# Reshaping an antibody Fv against a GTP-binding protein

The Fv covers a mixed surface on its target, a GTP-binding protein: a helix bearing both basic and hydrophobic side chains, the strands beside it, and part of a second helix. The structures and binding effects described here are all computed, and none has been measured.

Target sequence: MKVIIAGSRDLKFSQLSKMFNLVNKDHNILKNTTEIVSGNARGADRFGELLAEENEIKLTIFKPDWDQYGKSAGYIRNAEMGKYADMGVILWDGISKGSLHMYNYLVRNEIPVILVTIKEDSTKTNIDVDSTYL

Starting Fv: VH: QVQLVQSGAEVKKPGASVKVSCKASGYKFRYYFMHWVRQAPGQGLEWMGYIIPGNGFTKYNEKFKGKATMTSDTSASTAYMELSSLRSDDTAVYYCARISNYSEGLGYWGQGTTVTVSS VL: DIVMTQSPSTLSASVGDRVTITCKASQSISIFLAWYQQKPGKAPKLLISDADTLESGVPSRFSGSGSGTEFTLTISSLQPDDFATYFCQQDGDITLTFGQGTKLEIK

Computed backbone of the complex, before any changes:
Amino acid sequence: MKVIIAGSRDLKFSQLSKMFNLVNKDHNILKNTTEIVSGNARGADRFGELLAEENEIKLTIFKPDWDQYGKSAGYIRNAEMGKYADMGVILWDGISKGSLHMYNYLVRNEIPVILVTIKEDSTKTNIDVDSTYL
Amino acid sequence: QVQLVQSGAEVKKPGASVKVSCKASGYKFRYYFMHWVRQAPGQGLEWMGYIIPGNGFTKYNEKFKGKATMTSDTSASTAYMELSSLRSDDTAVYYCARISNYSEGLGYWGQGTTVTVSS
Amino acid sequence: DIVMTQSPSTLSASVGDRVTITCKASQSISIFLAWYQQKPGKAPKLLISDADTLESGVPSRFSGSGSGTEFTLTISSLQPDDFATYFCQQDGDITLTFGQGTKLEIK
């Protein structure tokens, strides 16, 4: 499967690793992945790129076309990713609007998606994992 | 086809609470955020917040924290909003809403539930 | 919160008129603005999303434009069915806010 790894820009790799490992254990994401699809942002996108490198999985990158689409480039890139991929894994801080738009695109286009939500807390990190996976 | 059917009108005294329901059909309920929007008599629309039915995550408009509690029952495809410690200025029509099939806009709305708070 | 300000608050017009309603955002929301129509006793109806994209089934006499902080809804030739209240709504933030509404009345 071609799998989007996307989500929030401001999550640390230690948080992203914990969130992804919970999903991977339950859903065998890496075992079933032939290609990782990345939006090339920092945080969750970069984490997905490193996963591809470490596991020798094909990586396909969709960069925003700021020159052609200006202010909308990030969301247009997300739509291109959704048309290309077979499913998505969204690692979300509960705040990022871009991650929410990626999730909503996948849902309304009936593309399988797993949402992993982590709440930012001044003293601790709480991880909520829900599979909206079809 | 997508439908959102809300519970009937409620008349309450100040200090009581009310729980409005929104039963969804025609789509996979757990995957779509359910929004709540209120409209006081003769007033505009106010976004109250949303719930993610699949995991119960909620986001409230700050104005309604402590007033509104949003929950859902995935097995019944039903979202709920409870209003506590009702006051006369909680009198409004309350809507549930879901995004369009085509965009981030709220394309599907319940018929609205009128809550009247009077002594 | 991003404050949405509509003008005018009330607009009187006749069938066949071209009508323009303006919505201003307190900060840039890029193109992430929706327009709704609401008739008395009814739920709002989505007309336009992403500033200029018509929802399926909405007549082509409705159009939207704008980006950043200033947006317009235009009805090119007013029909009797178009007398209603119109709301803009920003979707550029995780919290959503609506404009105060513009009531379009028959002259």
């Amino acid at each position: 499967m071609k799998v989007i790894i996307a989500g929030s820009r401001d999550l640390k790799f230690s948080q992203l690793s914990k969130m992804f490992n919970l999903v991977n254990k339950d859903h065998n994401i890496l075992k079933n992945t032939t290609e990782i699809v990345s939006g090339n942002a920092r945080g969750a996108d970069r984490f997905g790129e490193l996963l591809a490198e470490e596991n020798e999985i094909k990586l396909t990158i969709f960069k925003p076309d700021w020159d052609q689409y200006g202010k909308s480039a990030g969301y247009i890139r997300n739509a291109e990713m959704g048309k290309y991929a077979d499913m998505g894994v969204i690692l979300w801080d509960g705040i990022s609007k871009g991650s929410l738009h990626m999730y909503n695109y996948l849902v309304r286009n009936e593309i399988p998606v797993i949402l992993v939500t982590i709440k930012e807390d001044s003293t601790k990190t709480n991880i909520d994992v829900d599979s909206t996976y079809l | 086809q997508v439908q959102l059917v809300q519970s009937g009108a409620e008349v309450k005294k100040p200090g009581a609470s009310v729980k409005v329901s929104c039963k969804a059909s025609g789509y996979k309920f757990r995957y779509y955020f359910m929004h709540w929007v209120r409209q006081a008599p003769g007033q505009g629309l106010e976004w109250m917040g949303y719930i993610i039915p699949g995991n119960g995550f909620t986001k409230y408009n700050e104005k309604f924290k402590g007033k509104a509690t949003m929950t859902s029952d995935t097995s019944a495809s039903t979202a709920y909003m409870e209003l506590s410690s009702l006051r006369s200025d909680d009198t409004a029509v309350y809507y549930c809403a879901r995004i369009s099939n085509y965009s981030e806009g709220l394309g599907y709305w319940g018929q609205g539930t009128t809550v009247t708070v009077s002594s | 919160d991003i404050v949405m300000t509509q003008s005018p608050s009330t607009l009187s017009a006749s069938v066949g008129d071209r009508v323009t309603i303006t919505c201003k955002a307190s900060q840039s929301i890029s193109i992430f603005l929706a327009w709704y129509q609401q008739k008395p006793g009814k739920a709002p109806k989505l007309l336009i999303s992403d500033a200029d994209t018509l929802e399926s089934g909405v007549p082509s006499r409705f159009s939207g434009s704008g980006s950043g902080t200033e947006f317009t809804l235009t009805i090119s030739s007013l029909q009797p069915d178009d007398f209603a209240t119109y709301f803009c709504q920003q979707d550029g933030d995780i919290t959503l806010t609506f404009g105060q509404g513009t009531k379009l009345e028959i002259k």

Numbering is sequential along each chain. Binder residues are marked VH or VL, and unmarked residues belong to the target.

At the outset, VH lies across the main helix from L100 to R108 and reaches the strands around W92 and D130. VL meets K97 and L100 on that helix, along with a patch formed by K71, S72 and Y75. Each mutant is built on the best design so far, which we call the template.

## VH E104G and VL S30Q

If VH E104G and VL S30Q are made, binding is likely to be far poorer. In the template, VH E104 in CDR-H3 lies against H101, hydrogen-bonds to N104 and forms a salt bridge with R108, while VL S30 in CDR-L1 rests against K71. The mutant cannot be placed reliably, so we have no new contacts to inspect. Removing the carboxylate is a plausible cause, although the longer glutamine may contribute.

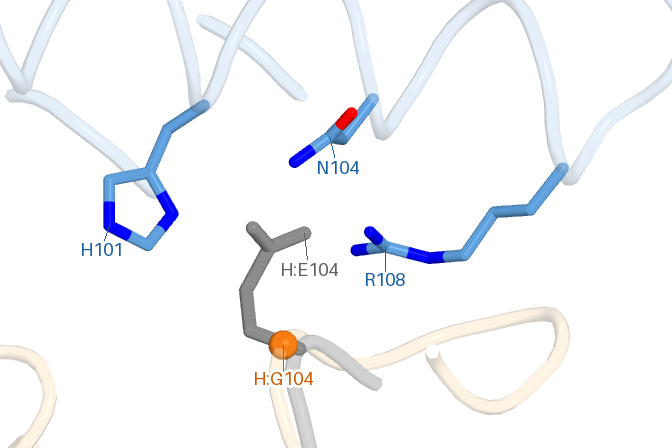
VH E104G is overlaid on the template's pose, with the old side chain in gray, the new residue in orange and target H101, N104 and R108 in blue. Each close-up shows one of several predicted models, with close polar atoms joined by dashes; the discussion ignores those that don't recur across predictions.

## VH Y31G and VH S100Q

The complex bearing VH Y31G and VH S100Q is predicted to be much looser than the template's. VH Y31 in CDR-H1 covers V107, T132 and L134, and makes backbone-mediated hydrogen bonds with Y103, T132 and Y133. VH S100 in CDR-H3 only grazes R108. Again, no dependable pose emerges. Glycine would remove packing surface and make the loop more flexible, but its effect cannot be separated from the glutamine's.

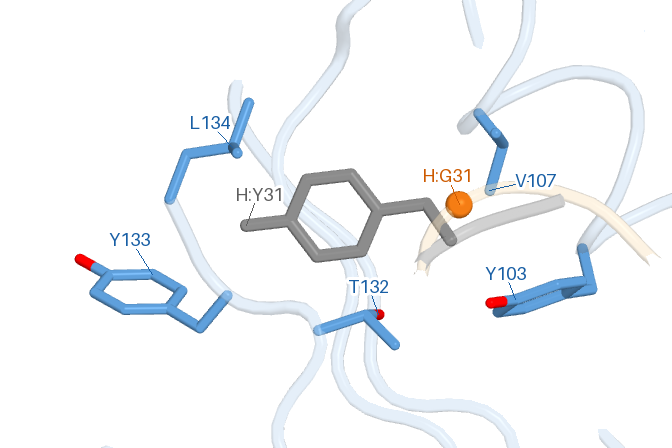
VH Y31G is overlaid on the template's pose beside target Y103, V107, T132, Y133 and L134.

## VH Y102E and VL F32E

For VH Y102E with VL F32E, the prediction is essentially unaltered binding. Tyrosine and glutamate alike only brush R108 from VH 102 in CDR-H3, and VL E32 in CDR-L1 lies against Y75 as the phenylalanine does. Elsewhere, VH Y31 adds packing with Y133 and VL D91 adds a backbone hydrogen bond to K97. Neither new carboxylate finds a salt bridge, and the template stays.

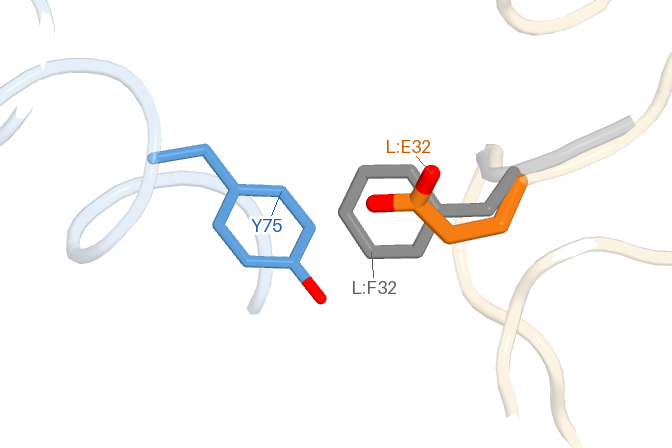
VL F32E is shown beside target Y75.

## VL F32M

With VL F32M alone, the computed affinity rises, and this mutant becomes the template. Methionine keeps the contact with Y75, while nearby VL S30 gains hydrogen bonds to the backbone and side chain of S72. A flexible thioether can adapt well to an aromatic ring, and here it may let CDR-L1 settle into a better hydrogen-bonding position.

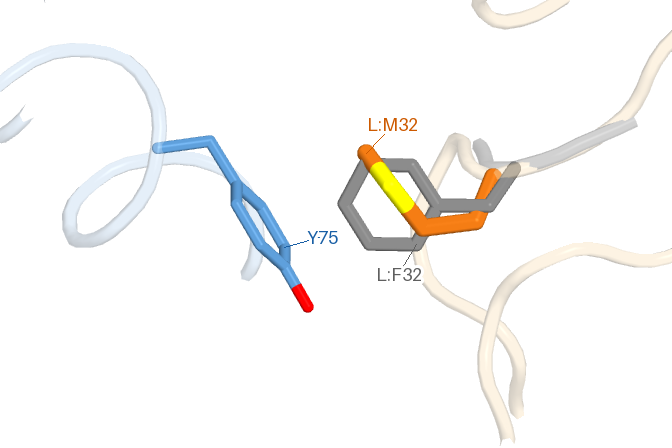
VL F32M is shown with target Y75.

## VH K28R and VH Y31P

One would expect the mutant carrying VH K28R and VH Y31P to bind more tightly, and both CDR-H1 edits are carried forward. VH K28 has no persistent partner in the current template, whereas arginine lies against Y133, a favorable pairing for a flat guanidinium group. VH P31 retains the tyrosine's packing with V107 and T132 and the backbone hydrogen bond to Y103. VH I52 also picks up W92, while VL S30 loses its bond to the S72 side chain.

An aromatic ring is evidently dispensable at VH 31. Proline may supply the nonpolar surface and backbone restraint that glycine lacks, though the gain belongs to the pair of edits.

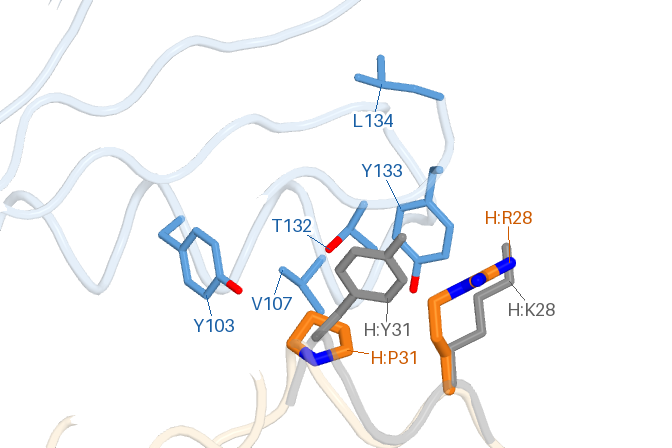
VH Y31P and VH K28R are shown with target Y103, V107, T132, Y133 and L134.

## VH E104H and VL M32W

The predicted outcome of VH E104H with VL M32W is a large loss of binding. The histidine still contacts H101 and N104 and forms a hydrogen bond to H101, but the glutamate's hydrogen bond to N104 and salt bridge to R108 are gone. VL W32 keeps Y75 and extends to H101. Farther away, VH F57 leaves K119 and VL S28 loses a hydrogen bond to K71. The missing charge, the bulkier indole or both could be responsible, and neither edit is kept.

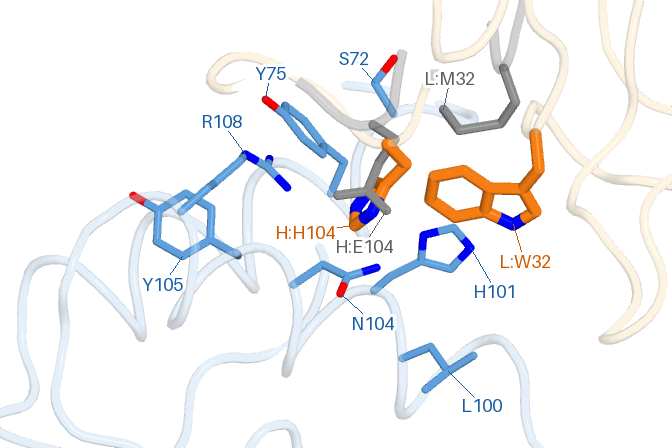
VH E104H and VL M32W are shown among target residues including Y75, H101, N104 and R108.

## VL I94V

If VL I94V is made, predicted binding is comparable to the template's. This CDR-L3 isoleucine now rests against I95, and valine, one carbon smaller, rests against K97 instead. VL D91 gains a backbone hydrogen bond to the same lysine. It looks like an even trade, and isoleucine stays.

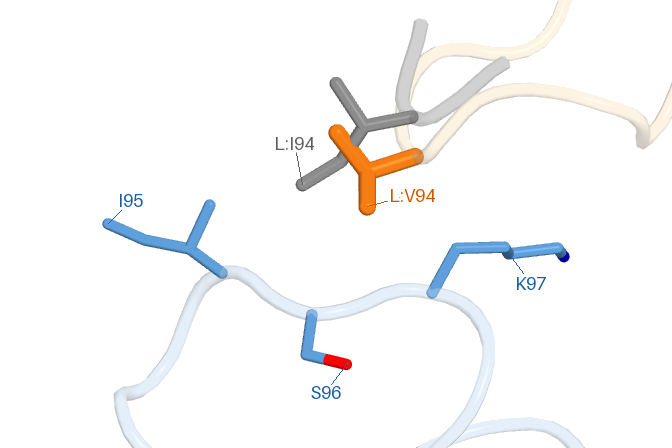
VL I94V is shown beside target I95, S96 and K97.

## VL D91Y

The complex bearing VL D91Y is modelled as tighter, making this the new template. The edit exchanges a CDR-L3 salt bridge with K97 for a backbone hydrogen bond to it. The lysine still has an acidic partner, because VH E104 switches its salt bridge from R108 to K97. VL I94 also gains L100, while VH F57 loses K119.

The benefit may come from this rearrangement, since the new ring has no evident packing partner on the target. Giving up a salt bridge can be affordable when another acid can take it over.

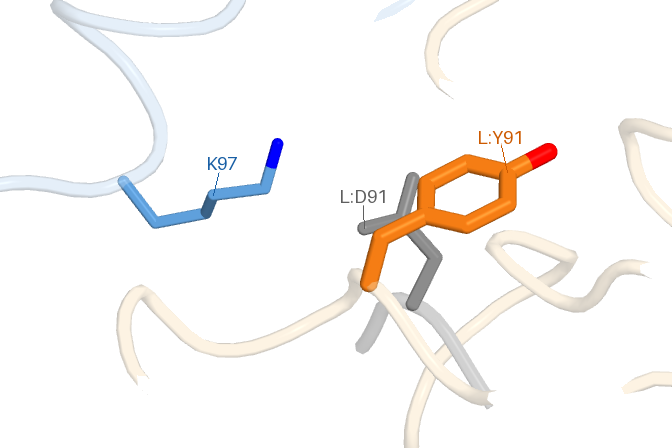
VL D91Y is shown with target K97.

## VH I52L and VH E104P

For VH I52L with VH E104P, the calculation gives severely impaired binding, so the template stands. In CDR-H2, leucine gives up the isoleucine's contact with W92 and only skims Y103 and L115. VH P104 lies against R108, abandoning the glutamate's interactions with K97, H101 and N104. The backbone hydrogen bond to K97 passes from VL Y91 to VL G92, and VH Y50 gains L100. Proline cannot replace the carboxylate's polar bonds and may distort CDR-H3, though the leucine could share the blame.

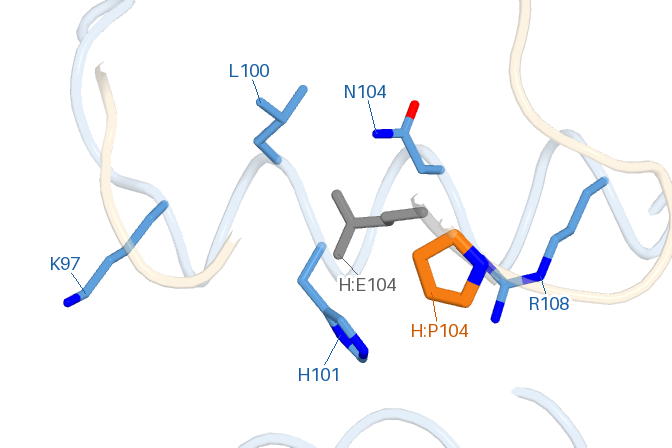
VH E104P is shown with target K97, L100, H101, N104 and R108.

## VH E104S and VL S30L

With VH E104S and VL S30L, the predicted affinity falls steeply, and both edits are dropped. The short, neutral serine loses the K97 salt bridge and the N104 hydrogen bond, scarcely reaching N104 and R108. VL L30 still lies against K71 and Y75 but lacks the hydroxyl that bonds to the backbone of K71 and S72. VL G92 again takes over the K97 hydrogen bond from VL Y91, and VL I94 loses L100. Both edits remove polar interactions, so either could be costly.

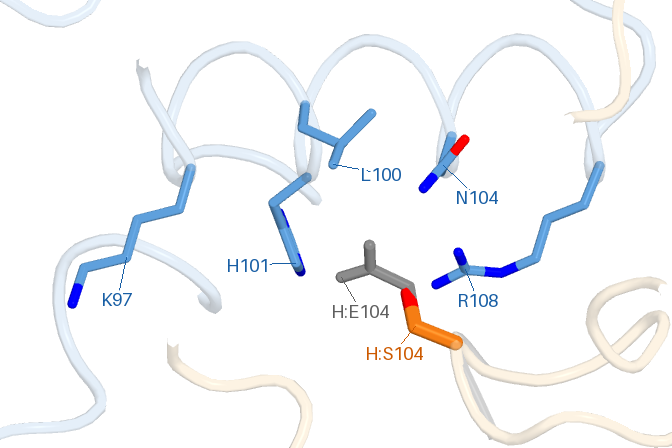
VH E104S is shown beside target K97, L100, H101, N104 and R108.

## VL D93E

One would expect the VL D93E mutant to bind about as tightly as the template. Either acid at this CDR-L3 position makes only glancing contact with K97, so the extra methylene buys no salt bridge. Neighboring VL I94 adds contact with I95, but the edit is not carried forward.

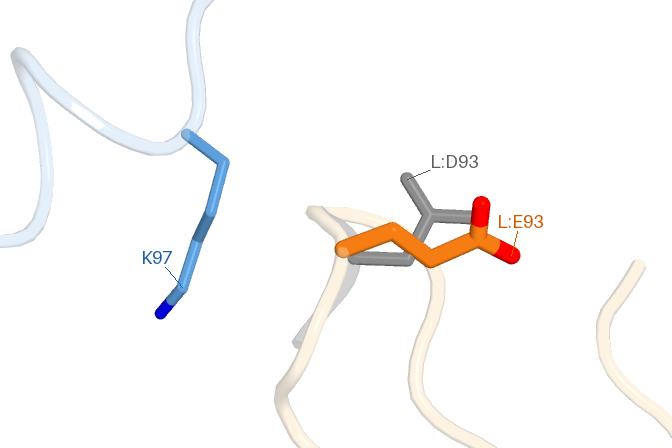
VL D93E is shown near target K97.

## VH Y102E and VL I94V

The computed outcome of VH Y102E with VL I94V is no real change in binding. VH 102 remains at the fringe of R108. VL V94 keeps L100 and adds I95 and K97, while VH I52 and VH F57 both lose W92. Gains on one side may offset losses on the other, and the template is unchanged.

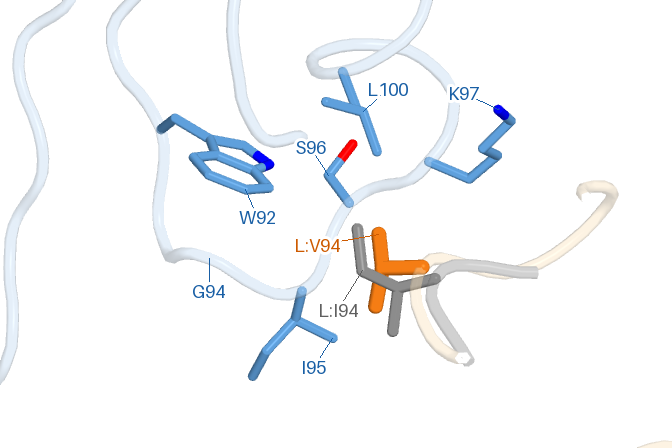
VL I94V is shown with target W92, G94, I95, S96, K97 and L100.

## VL D93Y

If VL D93Y is made, binding is expected to be similar. Tyrosine, like aspartate, hardly reaches K97. With two acids and an aromatic residue faring alike, this side chain probably contributes little to the interface. Aspartate stays.

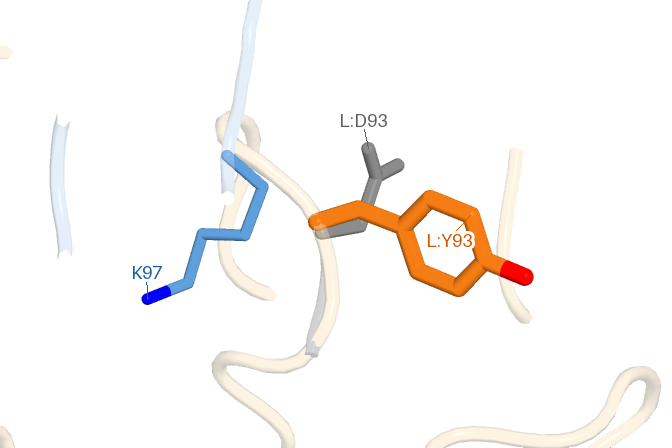
VL D93Y is shown near target K97.

## VH I52M

The complex bearing VH I52M is predicted to be about as tight as the template's. Methionine leaves W92 for D130, and VH Y50 gains contact with L100. The isoleucine is retained, but its contact with W92 appears replaceable. That lends some support to proline being the main problem in the earlier VH I52L and VH E104P pair.

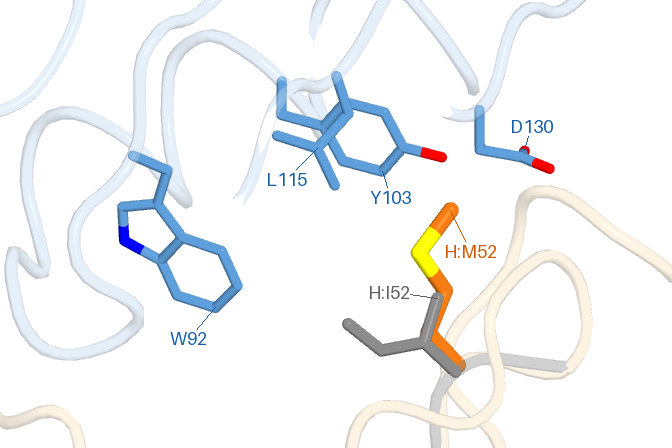
VH I52M is shown among target W92, Y103, L115 and D130.

## VH N101H

For VH N101H, the model gives much the same binding. Asparagine and histidine both just graze R108 from CDR-H3. Packing against that arginine shifts from VH Y32 to VH I99 with no apparent net benefit, and the edit is not kept.

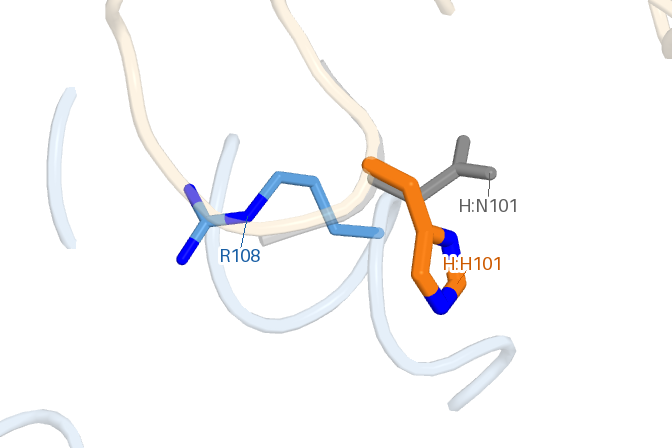
VH N101H is shown beside target R108.

## VH Y102M

With VH Y102M, the predicted affinity holds steady. Methionine makes the same marginal contact with R108 as tyrosine and glutamate, which suggests that this position is too peripheral for its chemistry to matter much. The template keeps its tyrosine.

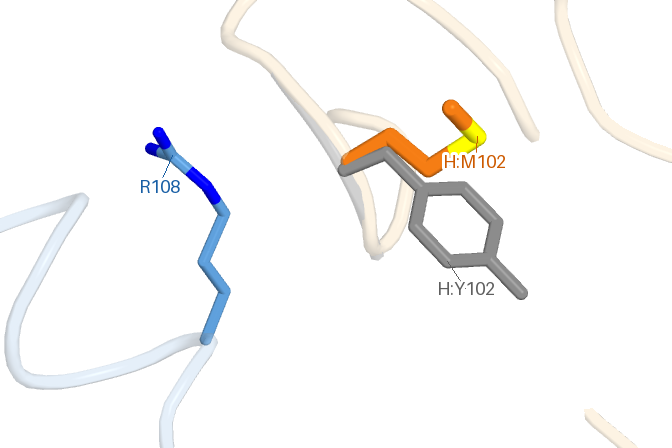
VH Y102M is shown near target R108.

## The design with VH K28R, VH Y31P, VL F32M and VL D91Y

The best design carries these four edits. It is predicted to bind far better than the starting Fv, and its interface is modelled with confidence.

Final Fv: VH: QVQLVQSGAEVKKPGASVKVSCKASGYRFRPYFMHWVRQAPGQGLEWMGYIIPGNGFTKYNEKFKGKATMTSDTSASTAYMELSSLRSDDTAVYYCARISNYSEGLGYWGQGTTVTVSS VL: DIVMTQSPSTLSASVGDRVTITCKASQSISIMLAWYQQKPGKAPKLLISDADTLESGVPSRFSGSGSGTEFTLTISSLQPDDFATYFCQQYGDITLTFGQGTKLEIK

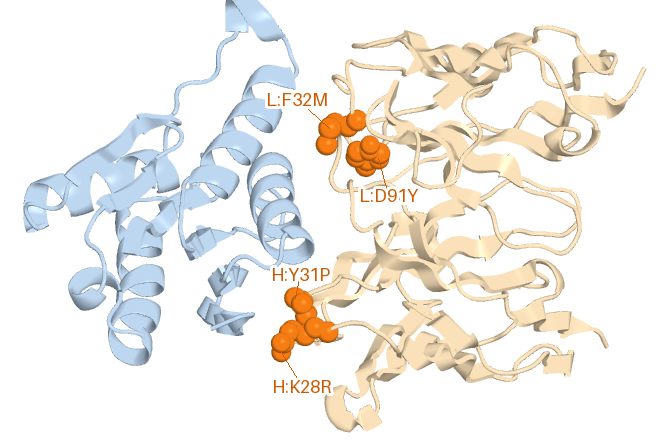
The whole final complex is shown with the target in pale blue, the Fv in pale orange and the side chains that differ from the start as orange spheres.

## What this target wants from a binder

Along the main helix, the predictions favor glutamate at VH 104, long enough to hydrogen-bond to N104 while pairing with K97 or R108. Every mutant that replaces it fares far worse, although each also carries a second edit. With that glutamate present, tyrosine is preferred to aspartate at VL 91.

Toward the strands, the favored design pairs proline at VH 31, against V107 and T132, with arginine at VH 28, against Y133. VH F33, VH I52, VH F57 and VL I94 provide hydrophobic cover for W92 and L100, and VH R30 bridges to D130, though VH 30, 33 and 57 are never varied. At the Y75 patch, the predictions favor flexible methionine at VL 32, alongside a serine at VL 30 that can bond to the target's backbone.

The substitutions tried at VH 101, VH 102 and VL 93 offer little, as does trimming VL 94 to valine. Glycine at VH 31, glutamine at VH 100, leucine at VH 52, tryptophan at VL 32 and larger residues at VL 30 deserve caution, since each appears only in a much poorer double mutant. Above all, the predictions argue against giving up the carboxylate at VH 104.